User: The target is a DUF2141 domain-containing protein from Cyclobacterium.
Target sequence: MINQTILILFTLLMGLYLPDNSAQLTIQVEVPDTDSGFVQLLLFKGDKGFPEQATEALETATAKVQSGKAIFKFENLETGIYAVSAFYDADGDGVMRKNLFGIPKDRYGFSNDARAAFSAPTFDSASFSLSLGEHTISFTLK
Starting nanobody: DVQLQESGGGLVQAGGSLRLSCAASGSFSKFVTFGWWRQAPGKEREFVARITSTGSISLADSVKGRFTISIDSAENTLALQMNRLKPEDTAVYYCFAGLFLEYWGQGTQVTVSS
Residues are numbered sequentially along each chain, not by an antibody scheme. Both the structures and the verdicts on binding here are computed, and none has been measured. The first design carries two CDR3 substitutions, L99Q and L101N. How does it compare with the starting nanobody?

Advisor: It scores below the starting nanobody, which remains the baseline. In the baseline, Leu99 packs against the target's Gln40, Leu42, Ala54, Thr60, Phe87 and Gly94, while Leu101 lies against the target's Glu52 and Gln53. The new design's pose is too uncertain to show what replaces those contacts. A likely reason is polarity: both substitutions put polar side chains where nonpolar ones were packed. The pair can't be split into separate effects.

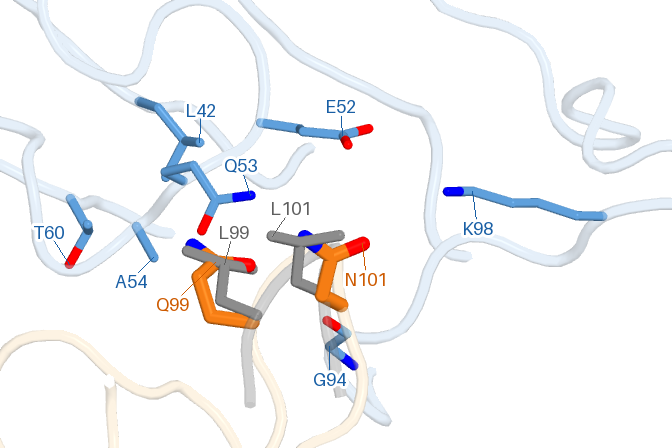
L99Q and L101N, with the old side chains in gray, the new ones in orange and target residues including Leu42, Glu52 and Thr60 in blue. Throughout, dashed lines are the polar contacts of just the one model drawn; some don't hold up in repeat predictions, and the text doesn't count them.

User: What if the baseline takes T33L in CDR1 and F100T in CDR3 together?

Advisor: This design ranks far lower, so neither substitution is kept. The side chain of Thr33 hydrogen-bonds to the backbone of the target's Asp93 and packs on Asp93 and Gly94. Phe100 packs on the target's Glu52, Phe87 and Met96, and its backbone pairs with that of Gly94. The model gives no dependable view of the new contacts. Leucine can't make a side-chain hydrogen bond, and threonine is much smaller than phenylalanine, so either loss may contribute.

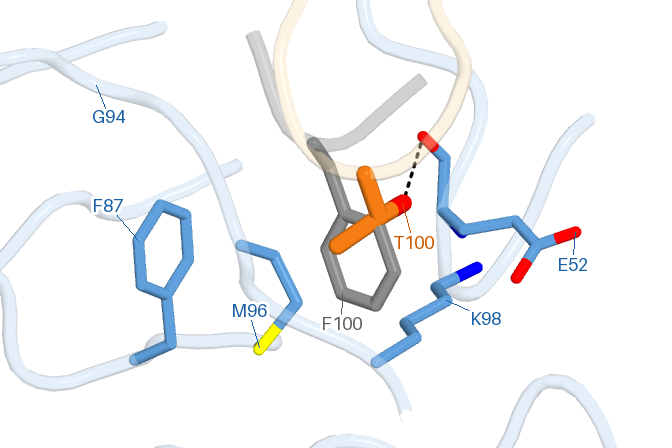
F100T beside the target's Glu52, Phe87, Gly94 and Met96.

User: Next is a single substitution in CDR1, K30R. Both residues are positively charged, so does it matter?

Advisor: It is expected to hurt, and the baseline keeps Lys30. That side chain hydrogen-bonds to the backbone of the target's Ala57 and packs on Ala54 and Thr60, while the residue's own backbone hydrogen-bonds to Thr60. Where Arg30 would settle isn't predicted reliably. Since the charge is unchanged, arginine's greater size is a more plausible cause.

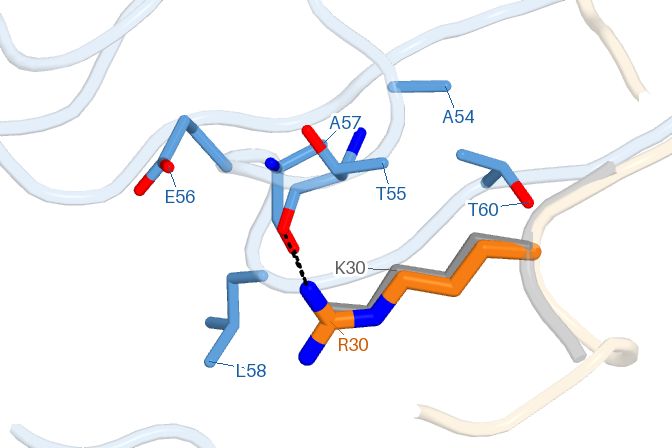
K30R near the target's Ala54, Thr55, Ala57 and Thr60.

User: Consider the neighbouring CDR1 pair, F31L and V32Y.

Advisor: Together they score far below the baseline, which stays as it was. Phe31 packs on the target's Ala54 and Thr55, at the helix, and Val32 on Gln40 and Gly94. No trustworthy new contacts can be read for either position. Leu31 is smaller than phenylalanine and lacks its ring, so it may cover the helix less well, but the share owed to Tyr32 is unknown.

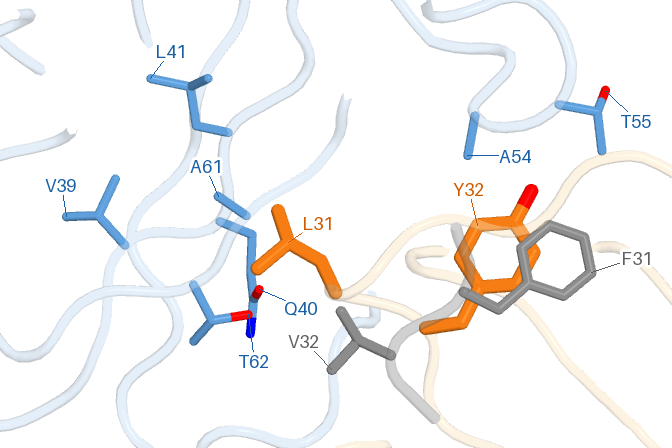
F31L and V32Y laid onto the earlier design's pose, near the target's Gln40, Ala54, Thr55 and Thr62.

User: And F31Q in CDR1 with L101Q in CDR3?

Advisor: That design also ranks far lower and is dropped. The baseline's Phe31 rests on the target's Ala54 and Thr55, and its Leu101 on Glu52 and Gln53. The prediction leaves the position of both glutamines unsettled. Each swaps a nonpolar side chain for a polar one, which probably weakens the packing, though the two effects can't be told apart.

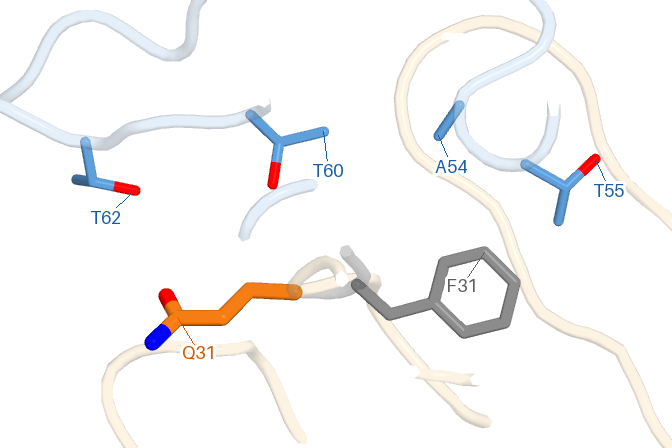
F31Q beside the target's Ala54, Thr55 and Thr60.

User: Suppose CDR3 stays nonpolar, with L99P and L101M.

Advisor: The pair is expected to hurt badly, so both leucines stay. Leu99 touches six target residues, from Gln40 and Leu42 across to Phe87 and Gly94, and Leu101 touches Glu52 and Gln53. What the new side chains would touch can't be said with confidence. Proline is smaller than leucine and may fill that broad contact poorly. Methionine's part remains open.

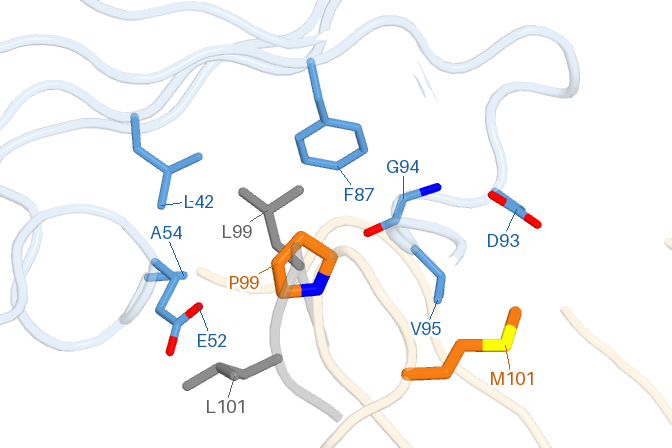
L99P and L101M laid onto the earlier design's pose, near the target's Leu42, Glu52, Ala54 and Phe87.

User: How about T33E in CDR1 with L99V in CDR3?

Advisor: It scores below the baseline, and neither change is adopted. Thr33 hydrogen-bonds through its side chain to the backbone of the target's Asp93, and Leu99 packs widely across the target's strands and helix. The pose is too doubtful to give replacement contacts. Glu33 would bring negative charge close to the negative Asp93, a plausible source of repulsion. Val99 is also smaller than leucine, so the blame may be shared.

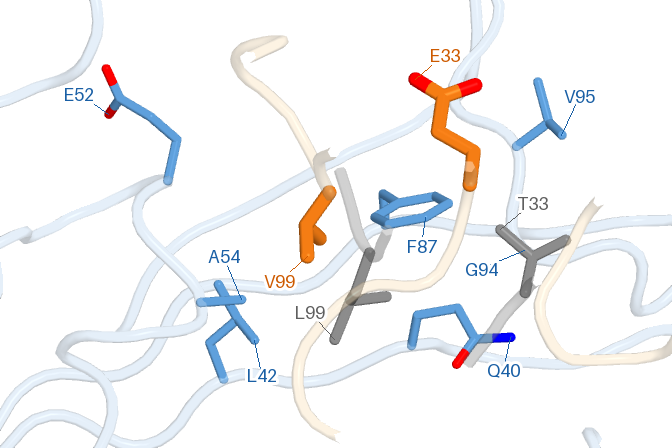
T33E and L99V, with the target's Gln40, Leu42, Phe87 and Gly94 nearby.

User: What do V32F in CDR1 and T52N in CDR2 do together?

Advisor: This design ranks lower, leaving the starting nanobody as the baseline. Val32 packs on the target's Gln40 and Gly94, whereas Thr52 only just reaches Gly92. Neither new side chain has a reliable predicted position. The known contacts don't explain the result, and they don't show which substitution is responsible.

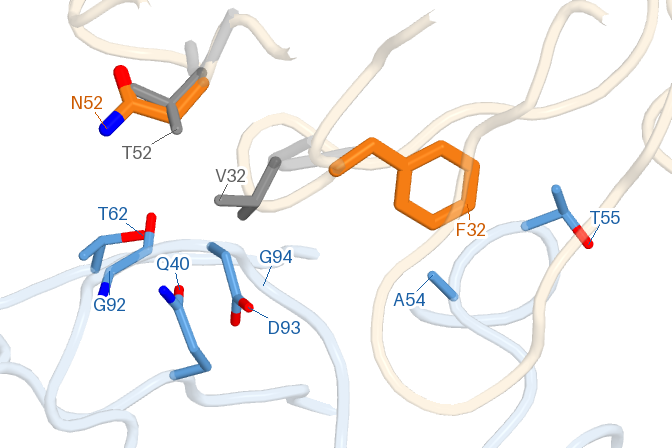
V32F and T52N laid onto the earlier design's pose, near the target's Gln40, Thr62, Gly92 and Asp93.

User: Now a small change in CDR3, G98A on its own.

Advisor: G98A scores above the baseline and is carried forward. Gly98 makes only slight contact with the target's Gly94, and Ala98 adds a light touch on Val95. The larger shift is next door, where Phe100 now also packs on the target's Gln40, Leu42 and Ala86. In exchange, Lys30 and Phe31 lose their packing on Ala54, and Leu99 loses Phe87. The broader reach of Phe100 probably outweighs those losses.

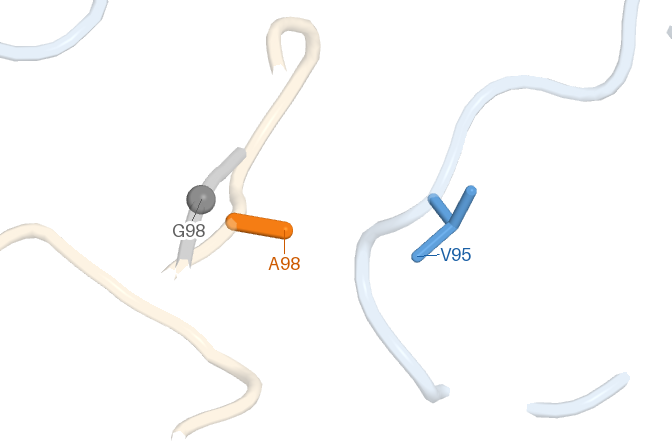
G98A beside the target's Val95.

User: With Ala98 in place, what about V32F in CDR1 and T54L in CDR2?

Advisor: The predictions rank this design higher, and both substitutions join the baseline. Val32 was packing on the target's Asp93 and Gly94; Phe32 keeps those and adds Gln40, Thr62 and Gly92. The binder's Thr54 had no steady contact, while Leu54 packs on the target's Phe38. Larger nonpolar side chains likely cover more of the surface here. V32F fell short earlier beside T52N and without Ala98, so its own effect is still not isolated.

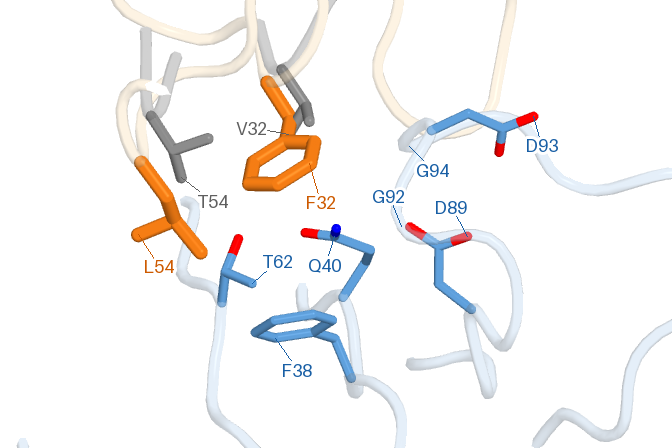
V32F and T54L near the target's Phe38, Gln40, Thr62 and Asp93.

User: Does K30R fare differently on this new baseline?

Advisor: No, it again scores below the baseline, so Lys30 stays. Lys30 hydrogen-bonds to the backbone of the target's Ala57. Arg30 keeps that bond, adds one to the backbone of Leu58 and packs on Thr55. On paper that is more contact, so the contacts don't explain the lower rank.

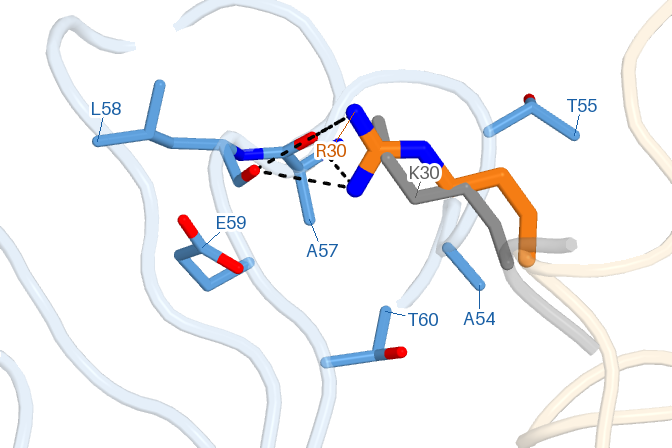
K30R near the target's Thr55, Ala57 and Leu58.

User: What happens at the end of CDR3 with E102R, which reverses a charge?

Advisor: It scores level with the baseline, so it isn't carried forward. Glu102 packs on the target's Val95, and so does Arg102. Elsewhere, Phe100 loses its contact with Met96 and Leu101 loses Gln53. With the contact at position 102 itself unchanged, a near-tie is unsurprising.

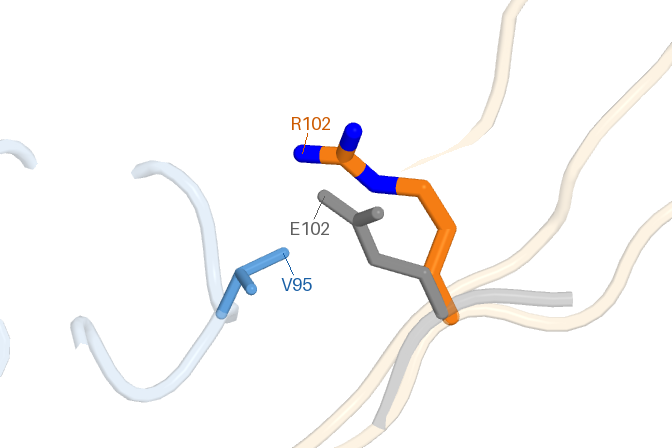
E102R beside the target's Val95.

User: Take F32H in CDR1 with F100I in CDR3.

Advisor: The pair ranks far lower, and both phenylalanines stay. His32 does form side-chain hydrogen bonds with the target's Gln40 and Thr62 and with the backbone of Gly92, and it still packs on several of the same residues. Ile100 holds Leu42, Glu52 and Phe87 but loses Gln40, Ala86 and Met96, along with a backbone bond to Met96. Isoleucine is smaller than phenylalanine and has no ring, which may account for the lost coverage. How much each substitution costs isn't known.

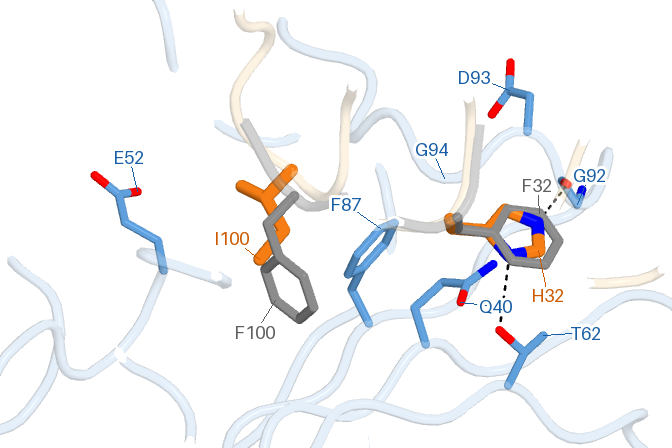
F32H and F100I near the target's Gln40, Thr62, Phe87 and Gly92.

User: Could larger rings in CDR3 do better, as F100W and L101F?

Advisor: They are expected to hurt, so the baseline is unchanged. Trp100 keeps Glu52, Phe87 and Met96 of the target, plus both backbone bonds, but gives up Gln40, Leu42 and Ala86. Phe101 touches the same Glu52 and Gln53 that Leu101 did. Tryptophan may simply be too large to sit as phenylalanine does, though the design doesn't test it alone.

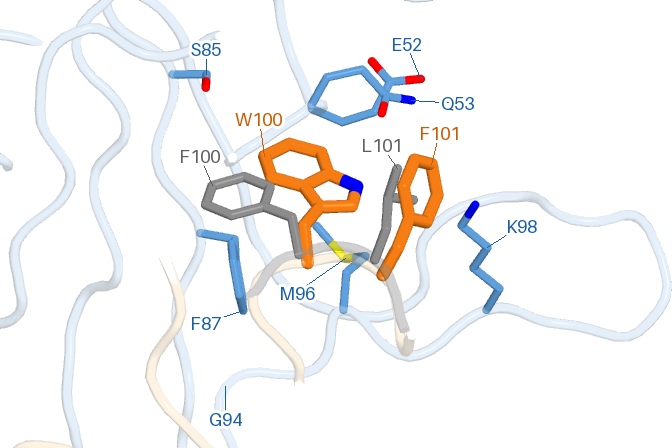
F100W and L101F near the target's Glu52, Gln53, Phe87 and Met96.

User: S53Q in CDR2 is next. Does that position touch the target at all?

Advisor: It has no steady contact before or after, yet the design scores below the baseline and Ser53 is retained. The visible change is at a distance: Phe100 loses the target's Gln40, Leu42 and Ala86, while Leu99 gains Phe87. That reduced packing by Phe100 may underlie the drop, but the contacts don't show how Gln53 would cause it.

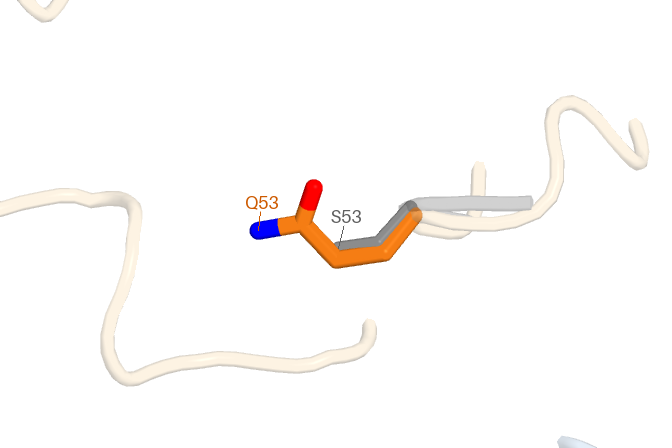
S53Q, with no target residue close enough to be drawn.

User: And K30R in CDR1 combined with T52Y in CDR2?

Advisor: This one scores far below the baseline, which keeps both original residues. Lys30 holds the backbone of the target's Ala57 through its side chain, and Thr52 has only a slight brush with Gly92. No firm contacts can be assigned to the new pair. Arg30 lowers the rank by itself, and the much larger Tyr52 may add to the harm, but T52Y isn't tested alone.

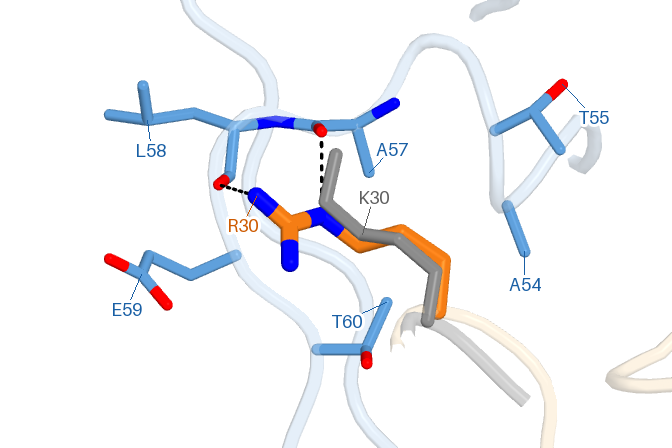
K30R near the target's Thr55, Ala57, Leu58 and Thr60.

User: What about trimming CDR1 with F32T and T33A?

Advisor: The design ranks far lower and is set aside. Phe32 packs on the target's Gln40, Thr62, Gly92, Asp93 and Gly94, and Thr33 hydrogen-bonds to the backbone of Asp93. The replacements have no clear predicted placement. Thr32 is smaller and more polar than phenylalanine, and Ala33 has no side-chain group for a hydrogen bond, so both contributions are probably weakened.

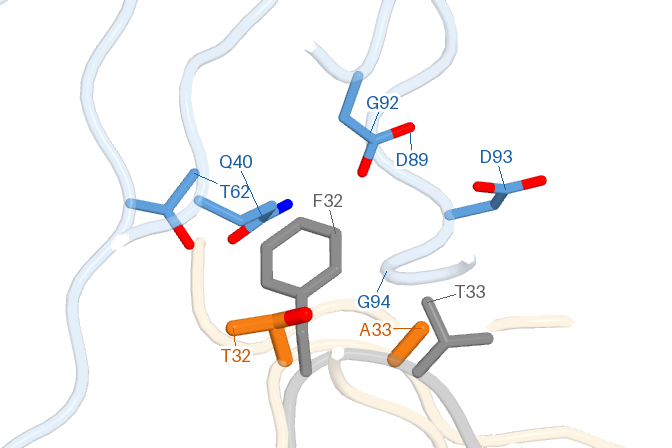
F32T and T33A near the target's Gln40, Thr62, Gly92 and Asp93.

User: Finally, T33S in CDR1 together with E102R in CDR3.

Advisor: This design scores above the baseline and replaces it. Ser33 keeps the hydrogen bond to the backbone of the target's Asp93. Arg102 still packs on Val95 and now forms a salt bridge with Asp93, a natural match of opposite charges. The binder's Arg50 also packs on Asp93, and Phe100 gains Leu41 and Ser85 while losing Met96. Leu101 loses Gln53. E102R alone only drew level, so the gain depends on adding T33S, whether by itself or in combination.

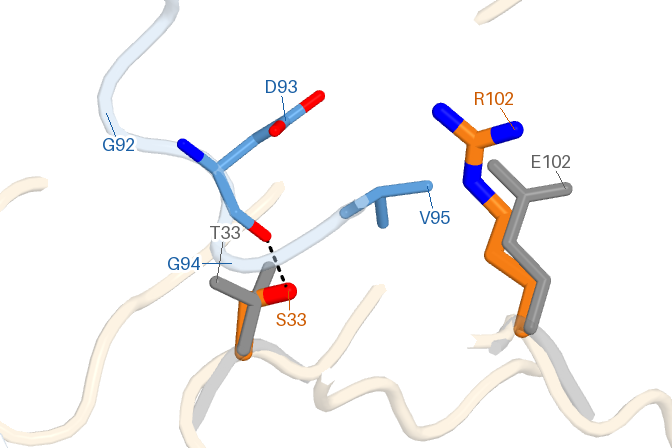
T33S and E102R near the target's Asp93, Gly94 and Val95.

User: Which design is best overall, and what does it carry?

Advisor: The last one is, with G98A, V32F, T54L, T33S and E102R. It is predicted to rank far higher than the starting nanobody, with a confidently modelled interface.
Final design: DVQLQESGGGLVQAGGSLRLSCAASGSFSKFFSFGWWRQAPGKEREFVARITSLGSISLADSVKGRFTISIDSAENTLALQMNRLKPEDTAVYYCFAALFLRYWGQGTQVTVSS

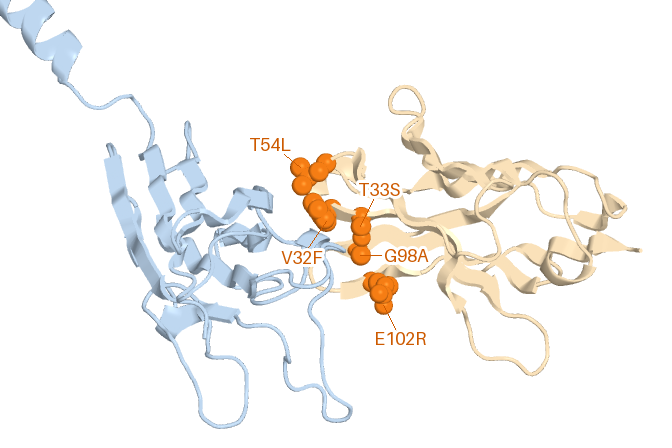
The whole final complex, with the target in pale blue, the binder in pale orange and the changed side chains as orange spheres.

User: So what does this target want from a binder?

Advisor: The predictions favor a nonpolar CDR3 centred on Phe100, which spans the target's strands from Gln40 to Phe87 and reaches Glu52. Threonine, isoleucine and tryptophan there all appear in lower-ranked designs, though always with a second substitution. Leu99 and Leu101 flank it, and no replacement tried at either position ranks higher, again only in pairs. Ala98 is the clearest gain, since it was tested alone.

In CDR1, a large aromatic residue looks useful at 31, against the target's Thr55. Phenylalanine is the favored choice at 32, near Gln40 and Thr62; tyrosine, histidine and threonine there all sit in much weaker designs, each with a partner change. Position 30 favors lysine over arginine, the firmest negative result, although the contacts don't say why.

Around the target's Asp93, the predictions favor a small hydroxyl side chain at 33 and positive charge at 102, with Arg50 close by. Leucine, glutamate and alanine at 33 all feature in losing pairs, and glutamate also risks repelling Asp93. In CDR2, Leu54 seems to suit the target's Phe38, while Ser53 is better left alone and changes at 52 have shown no benefit. Above all, the predictions advise against polar or undersized replacements in the nonpolar core, and against assuming that more contacts always mean a higher rank.